A binder to this largely helical site must cover exposed leucine and isoleucine side chains while accommodating the charged residues and histidines around them. The target was a chromosomal replication initiator DnaA C-terminal domain-containing protein from Pseudomonadota, and the binder was a nanobody, numbered sequentially along its chain.

Target sequence: MKEYIFKQYTENICTHLGIESSDLFVKSREAGVVEARQLLFYLCHDKRQMKFTEIKSYADKVGLVQDVSNIAHAVHSFKAKVDKDPDLLHIIQKLNKIEH

Starting nanobody: QVQLVESGGGSVQAGGSLRLSCAASGKTSSNYVMGWFRQAPGKEREGVAALLLASGSTYYADSVKGRFTVSLDNAKNTVYLQMNSLKPEDTALYYCAAKGISLSSLLRPESYDYWGQGTQVTVSA

The predicted pose of the binder on its target:
Amino acid sequence: MKEYIFKQYTENICTHLGIESSDLFVKSREAGVVEARQLLFYLCHDKRQMKFTEIKSYADKVGLVQDVSNIAHAVHSFKAKVDKDPDLLHIIQKLNKIEH
Amino acid sequence: QVQLVESGGGSVQAGGSLRLSCAASGKTSSNYVMGWFRQAPGKEREGVAALLLASGSTYYADSVKGRFTVSLDNAKNTVYLQMNSLKPEDTALYYCAAKGISLSSLLRPESYDYWGQGTQVTVSA
């Protein structure tokens, strides 16, 4: 179930932004892509209670090589942004919806 | 490089409606973010609405929710701002803006890269 949720968040974020799922998992310096990866990890951890090691295992399966500390940093950085940006909260509410 | 041209501004009495248009040209992408902003005399430029082109998702400032609607006409490469139930406090110079892929700061003018010249909206009491 958690891996399905990870894949659904990936698909929802990519559709919302108009990018390919592979774009999320290439190490890109483009700010919007970096932010999208942070959002993916944030939703998994904060909304679905996935451990950072679980998120890493799912990311590894799609070809993203990220260590646990980078995933943790991404989640904490994004949470700090959410606390300061009401527009971002609105986007999170839209993207957190997963249909079974 | 993106060029943006606004149109549809004008004068209207309170309670009236106007529709603004933003024609985009140049190297646009299906994943750009389009925004509407406004600036009244003596005030800072503020976000009004945003549209993510890829998903069609829309975002609004609280002051315009339920009154303003942003939409896209793909065939004309044009974004619209439908403004209903206009109030004198909506009087401002309205700008269309664009930026690349983004999740955040959708209503913050400093995050946008491309800007139109603006179109005036005046609402009489």

All structures and outcomes were computed, and none was confirmed by experiment. Each candidate was compared with the parent sequence, the best nanobody at that point.

The first candidate changed T to N at position 58, in CDR2, where threonine grazed target H90. The modelled interface was essentially unchanged, and the parent sequence was kept. Asparagine found no consistent partner, suggesting a peripheral position.

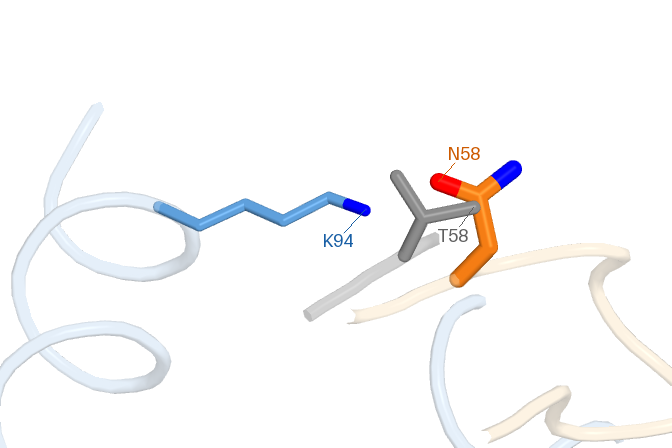
T to N at position 58 near target K94, with the old side chain gray, the new one orange and target residues blue. In every panel, a dashed line is a polar contact in that particular model; the discussion ignores those that don't recur across predictions.

In CDR3, L to D at position 106 replaced a leucine that lightly brushed target D87 and I91. This candidate underperformed in silico. It could not be placed reliably on the target, so repulsion from D87 remained only a possible cause.

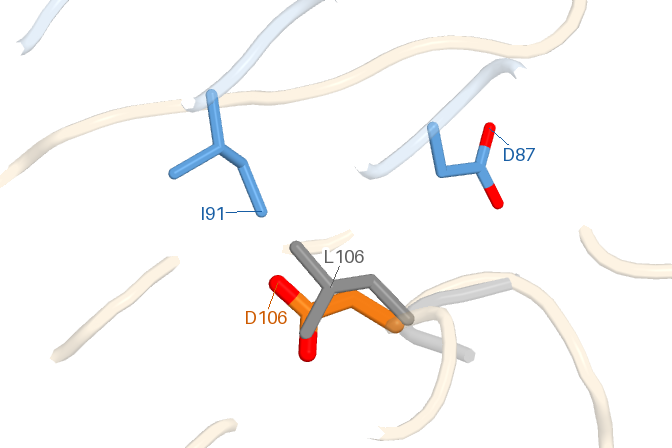
L to D at position 106, overlaid on the parent's pose, with target D87 and I91.

S to Y at position 105 altered a CDR3 residue whose backbone hydrogen-bonded to target D85. The modelled interface improved, and the mutation was retained. Tyrosine kept that bond and laid its side chain against D85, plausibly burying more surface. Elsewhere, CDR2 gained contacts with target H16, L17 and G18, while binder N31 and S55 each lost an interaction.

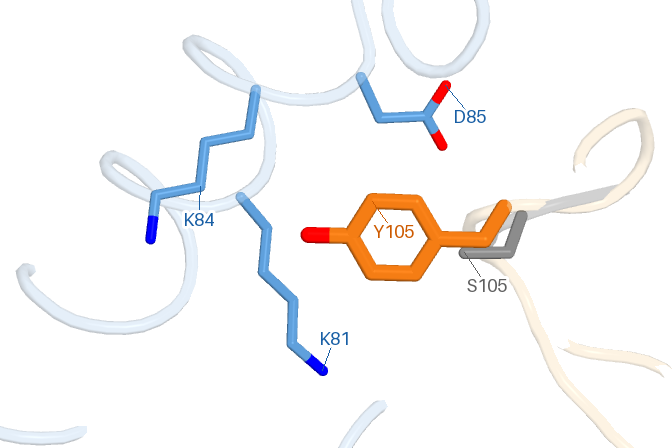
S to Y at position 105, with target K81, K84 and D85.

In CDR1, N to W at position 31 enlarged a residue that skimmed target L17, G18 and I19. The mutation was predicted to be tolerated but gave no advantage and was not kept. Tryptophan reached target I19, D23, E30 and V33, so wider contact alone did not ensure improvement.

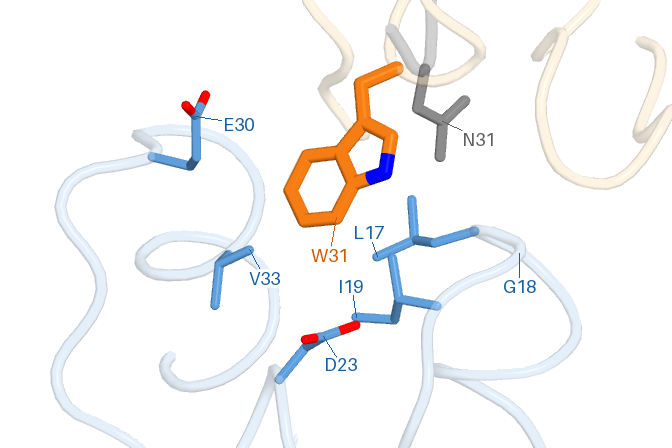
N to W at position 31, with target L17, G18, I19, D23, E30 and V33.

One candidate combined Y to D at position 59, in CDR2, with I to L at position 101, in CDR3. In the parent sequence, the tyrosine had no stable partner and the isoleucine rested on target L17. The pair outperformed the parent in silico, and both mutations were carried forward. Leucine contacted target G32 as well as L17, whereas aspartate lay near the like-charged target D87. Neither mutation could be credited separately.

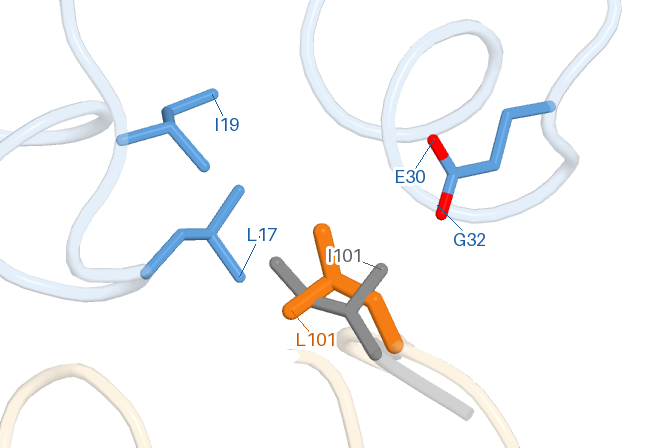
I to L at position 101, with target L17, I19, E30 and G32.

S to Q at position 104 replaced a CDR3 serine that hydrogen-bonded to target E35 and lay against L88. The modelled interface deteriorated sharply. Glutamine touched target E35, K81 and L88 without making that bond, and binder R108 lost its bond to target K84. The longer side chain probably crowded the loop.

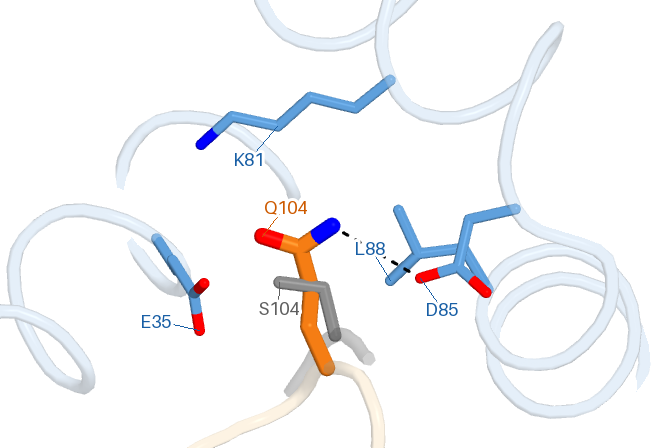
S to Q at position 104, with target E35, K81, D85 and L88.

R to E at position 108 reversed the charge of the CDR3 residue that bonded to the backbone of target K84. This was predicted to be severely damaging. Glutamate held no lasting contact, likely because it cannot donate a hydrogen bond to a backbone carbonyl.

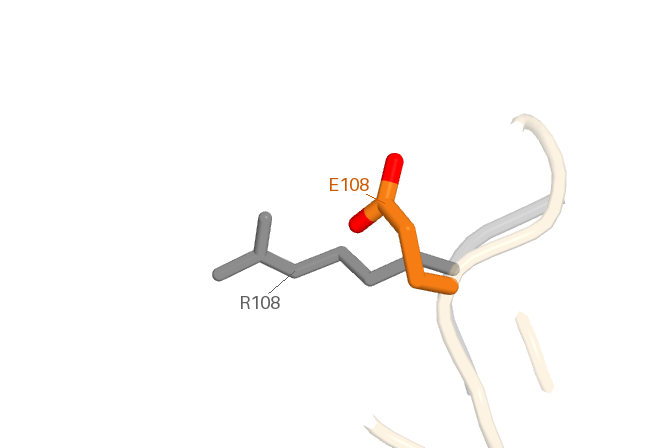
R to E at position 108, with the parent overlaid on the new pose and no target residue close enough to draw.

L to I at position 103 concerned a CDR3 residue nestled among target L17, E35, A36 and L39, with its backbone bonded to E35. The candidate outperformed the parent sequence in silico and replaced it. Isoleucine kept those contacts, while binder S104 gained a backbone bond to target E35 and binder L107 settled against target D87. Branching nearer the backbone may have seated the loop better.

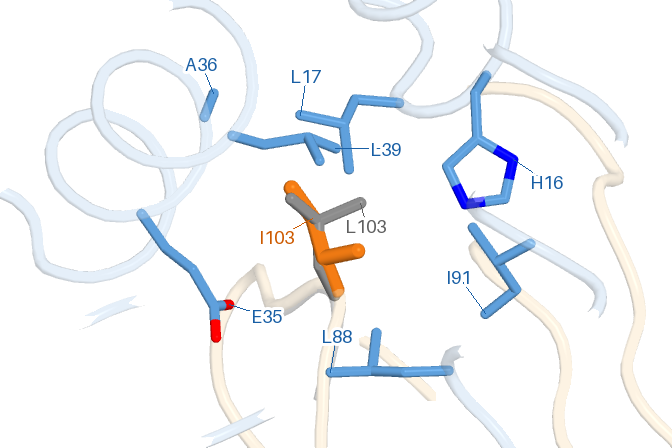
L to I at position 103, with target residues including L17, E35, A36 and L39.

S to I at position 104 removed a serine that now bonded to target E35 through both side chain and backbone and still touched L88. A large deterioration of the modelled interface followed. Isoleucine kept the backbone bond and contacted target E35, F78 and L88, but binder Y105 lost contact with target K81 and K84. Both added bulk and the missing hydroxyl may have mattered.

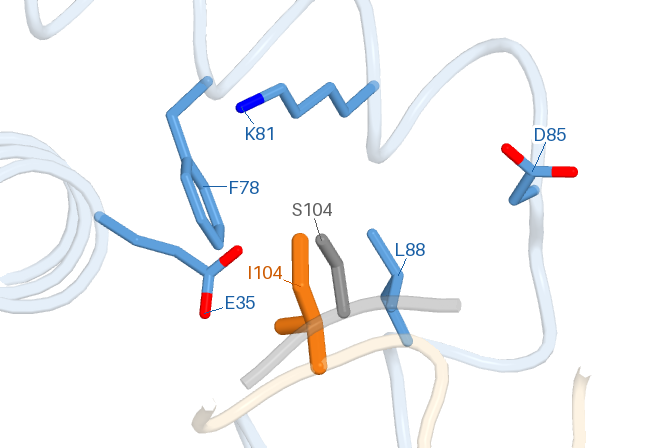
S to I at position 104, with target E35, F78, K81, D85 and L88.

S to N at position 104 exchanged the same serine, bonded to target E35, for a small amide. This candidate underperformed badly in silico. Asparagine made a side-chain bond to E35 but lost the backbone one, suggesting that polarity could not substitute for serine's compact geometry.

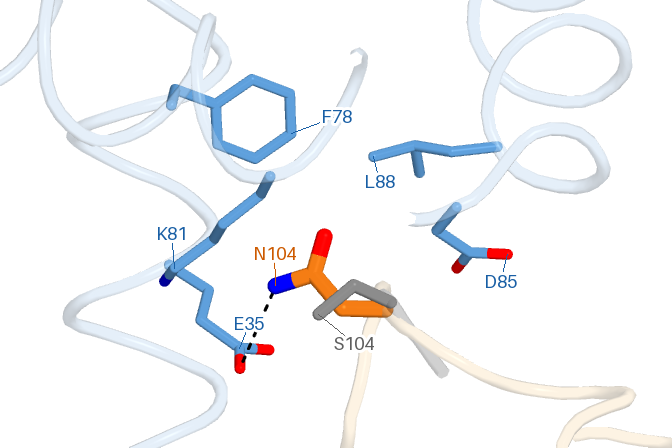
S to N at position 104, with target E35, F78, K81, D85 and L88.

L to A at position 101 shortened the side chain lying across target L17 and G32. The mutation was predicted to be highly damaging. Alanine only grazed G32, presumably leaving hydrophobic surface on L17 uncovered.

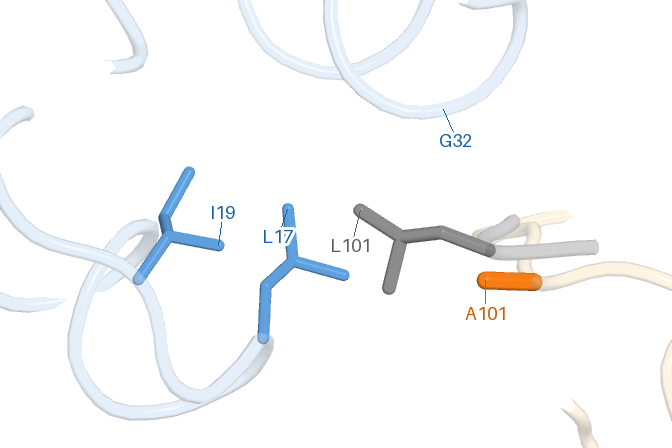
L to A at position 101, with target L17, I19 and G32.

In CDR2, L to Y at position 52 replaced a leucine resting against target H16 and L17. The modelled interface improved, and tyrosine entered the parent sequence. Its partners were the same, but binder I103 now reached target I91 and binder S104 reached target K81. The broad aromatic ring may have fitted the histidine and leucine surface better.

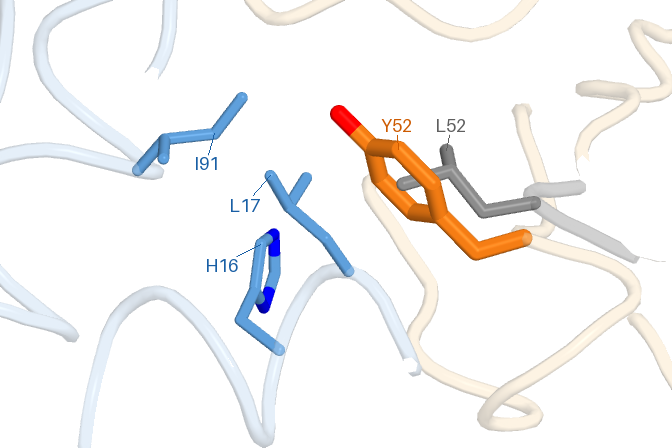
L to Y at position 52, with target H16, L17 and I91.

S to R at position 104 put a positive charge where serine bonded to target E35 and touched K81 and L88. In silico, the candidate underperformed by a wide margin. Arginine formed salt bridges with target E35 and D85 but approached the positive K81. Binder I103 also lost its backbone bond to E35, so the new ion pairs apparently came at the expense of the loop's fit.

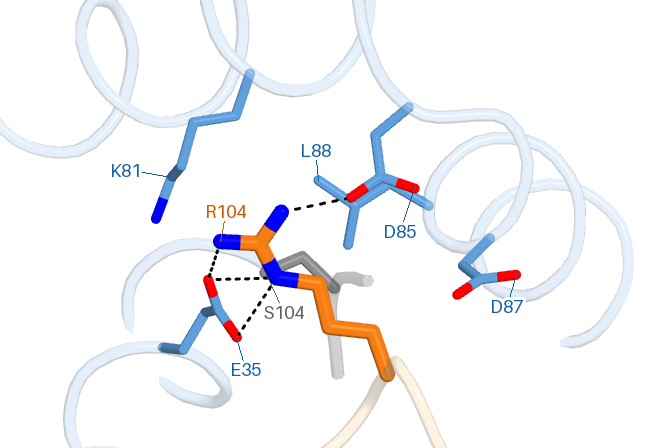
S to R at position 104, with target E35, K81, D85, D87 and L88.

I to L at position 103 restored the original residue where isoleucine contacted target L17, E35, A36, L39 and I91. The reversion was predicted to be damaging. Leucine had the same partners, and only the contact between binder S104 and target K81 disappeared, so the contacts explained little of the difference.

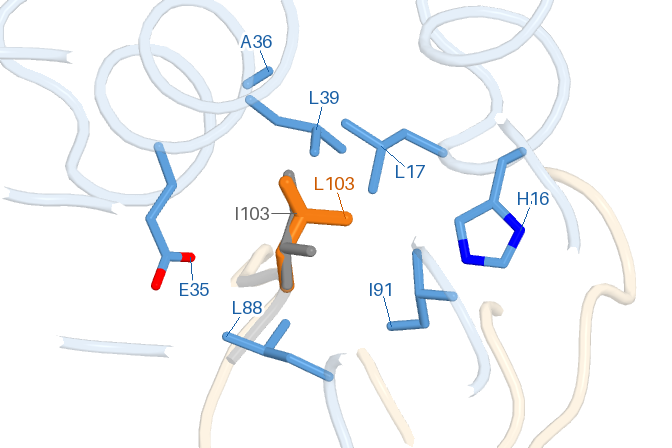
I to L at position 103, with target residues including L17, E35, A36, L39 and I91.

I to F at position 103 introduced a ring into the same mostly hydrophobic pocket. The modelled interface deteriorated. Phenylalanine extended to target I13, H16 and L95, but binder L101 parted from target G32 and binder S104 from target K81. The ring may have been accommodated by displacing its neighbours.

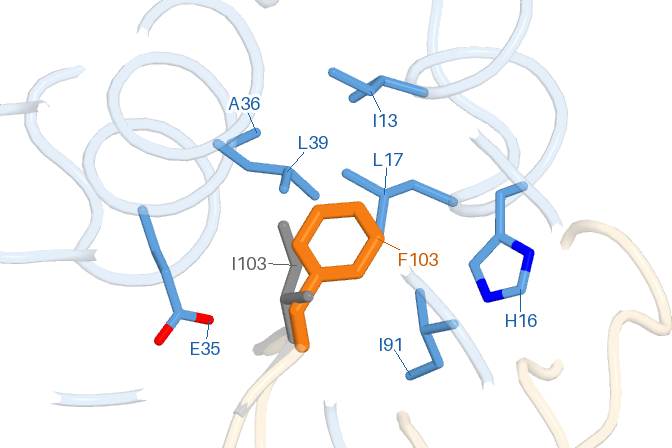
I to F at position 103, with target residues including I13, H16, L17, L39 and I91.

Y to Q at position 52 was paired with S to L at position 57, also in CDR2. The tyrosine lay against target H16 and L17, and the serine bonded to both the backbone and side chain of H16. Together, the mutations were predicted to be strongly damaging. The nanobody shifted, with glutamine bonding to the backbone of target L17 and leucine only skimming T15 through G18. Binder S55 and I103 lost their bonds to target H16 and E35, respectively. Removal of the ring, the hydroxyl or both could have been responsible.

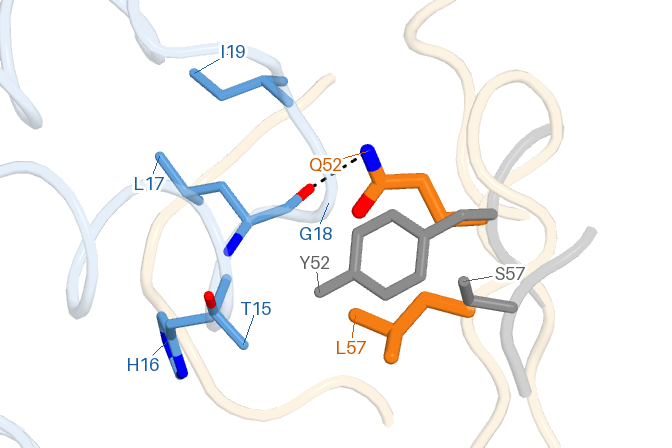
Y to Q at position 52 and S to L at position 57, with the parent overlaid on the new pose beside target T15 through I19.

S to N at position 104 was repeated in the parent sequence containing Y52, where serine bonded to target E35 and touched K81 and L88. The modelled interface again deteriorated greatly. Asparagine kept a side-chain bond to E35 and contact with L88 but lost the backbone bond and K81, consistent with limited room.

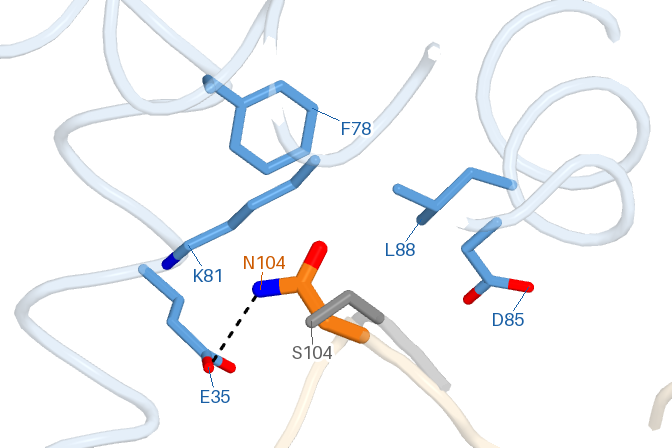
S to N at position 104 in the Y52 background, with target E35, F78, K81, D85 and L88.

The best design carried L to Y at position 52, Y to D at position 59, I to L at position 101, L to I at position 103 and S to Y at position 105. It far outperformed the starting nanobody in silico, and its interface was predicted with confidence.

Final nanobody: QVQLVESGGGSVQAGGSLRLSCAASGKTSSNYVMGWFRQAPGKEREGVAALYLASGSTDYADSVKGRFTVSLDNAKNTVYLQMNSLKPEDTALYYCAAKGLSISYLLRPESYDYWGQGTQVTVSA

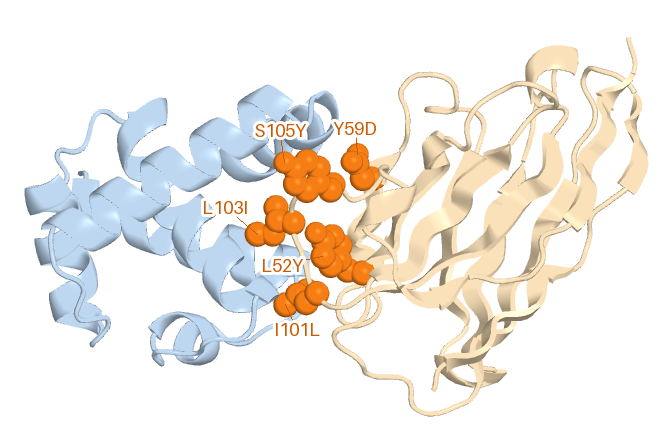
The final complex, with the target pale blue, the binder pale orange and the mutated side chains as orange spheres.

Overall, the predictions favored a CDR3 that combined aliphatic packing with close hydrogen bonding. This meant leucine at position 101 over target L17 and G32, isoleucine at 103 in the pocket lined by target L17, A36, L39 and I91, and a small serine at 104 bonded to target E35. Tyrosine at 105 covered target D85, and arginine at 108 bonded to the backbone of target K84. In CDR2, the favored design presented an aromatic ring at 52 and serines at 55 and 57 to target H16. Binder D59 and framework residues Y60 and D62 bonded to target H90, although their contributions were not isolated. The predictions argued against acidic residues at 106 or 108, truncation at 101, leucine or phenylalanine at 103, joint removal of the ring at 52 and hydroxyl at 57, and every larger residue tried at 104, whether polar, hydrophobic or charged.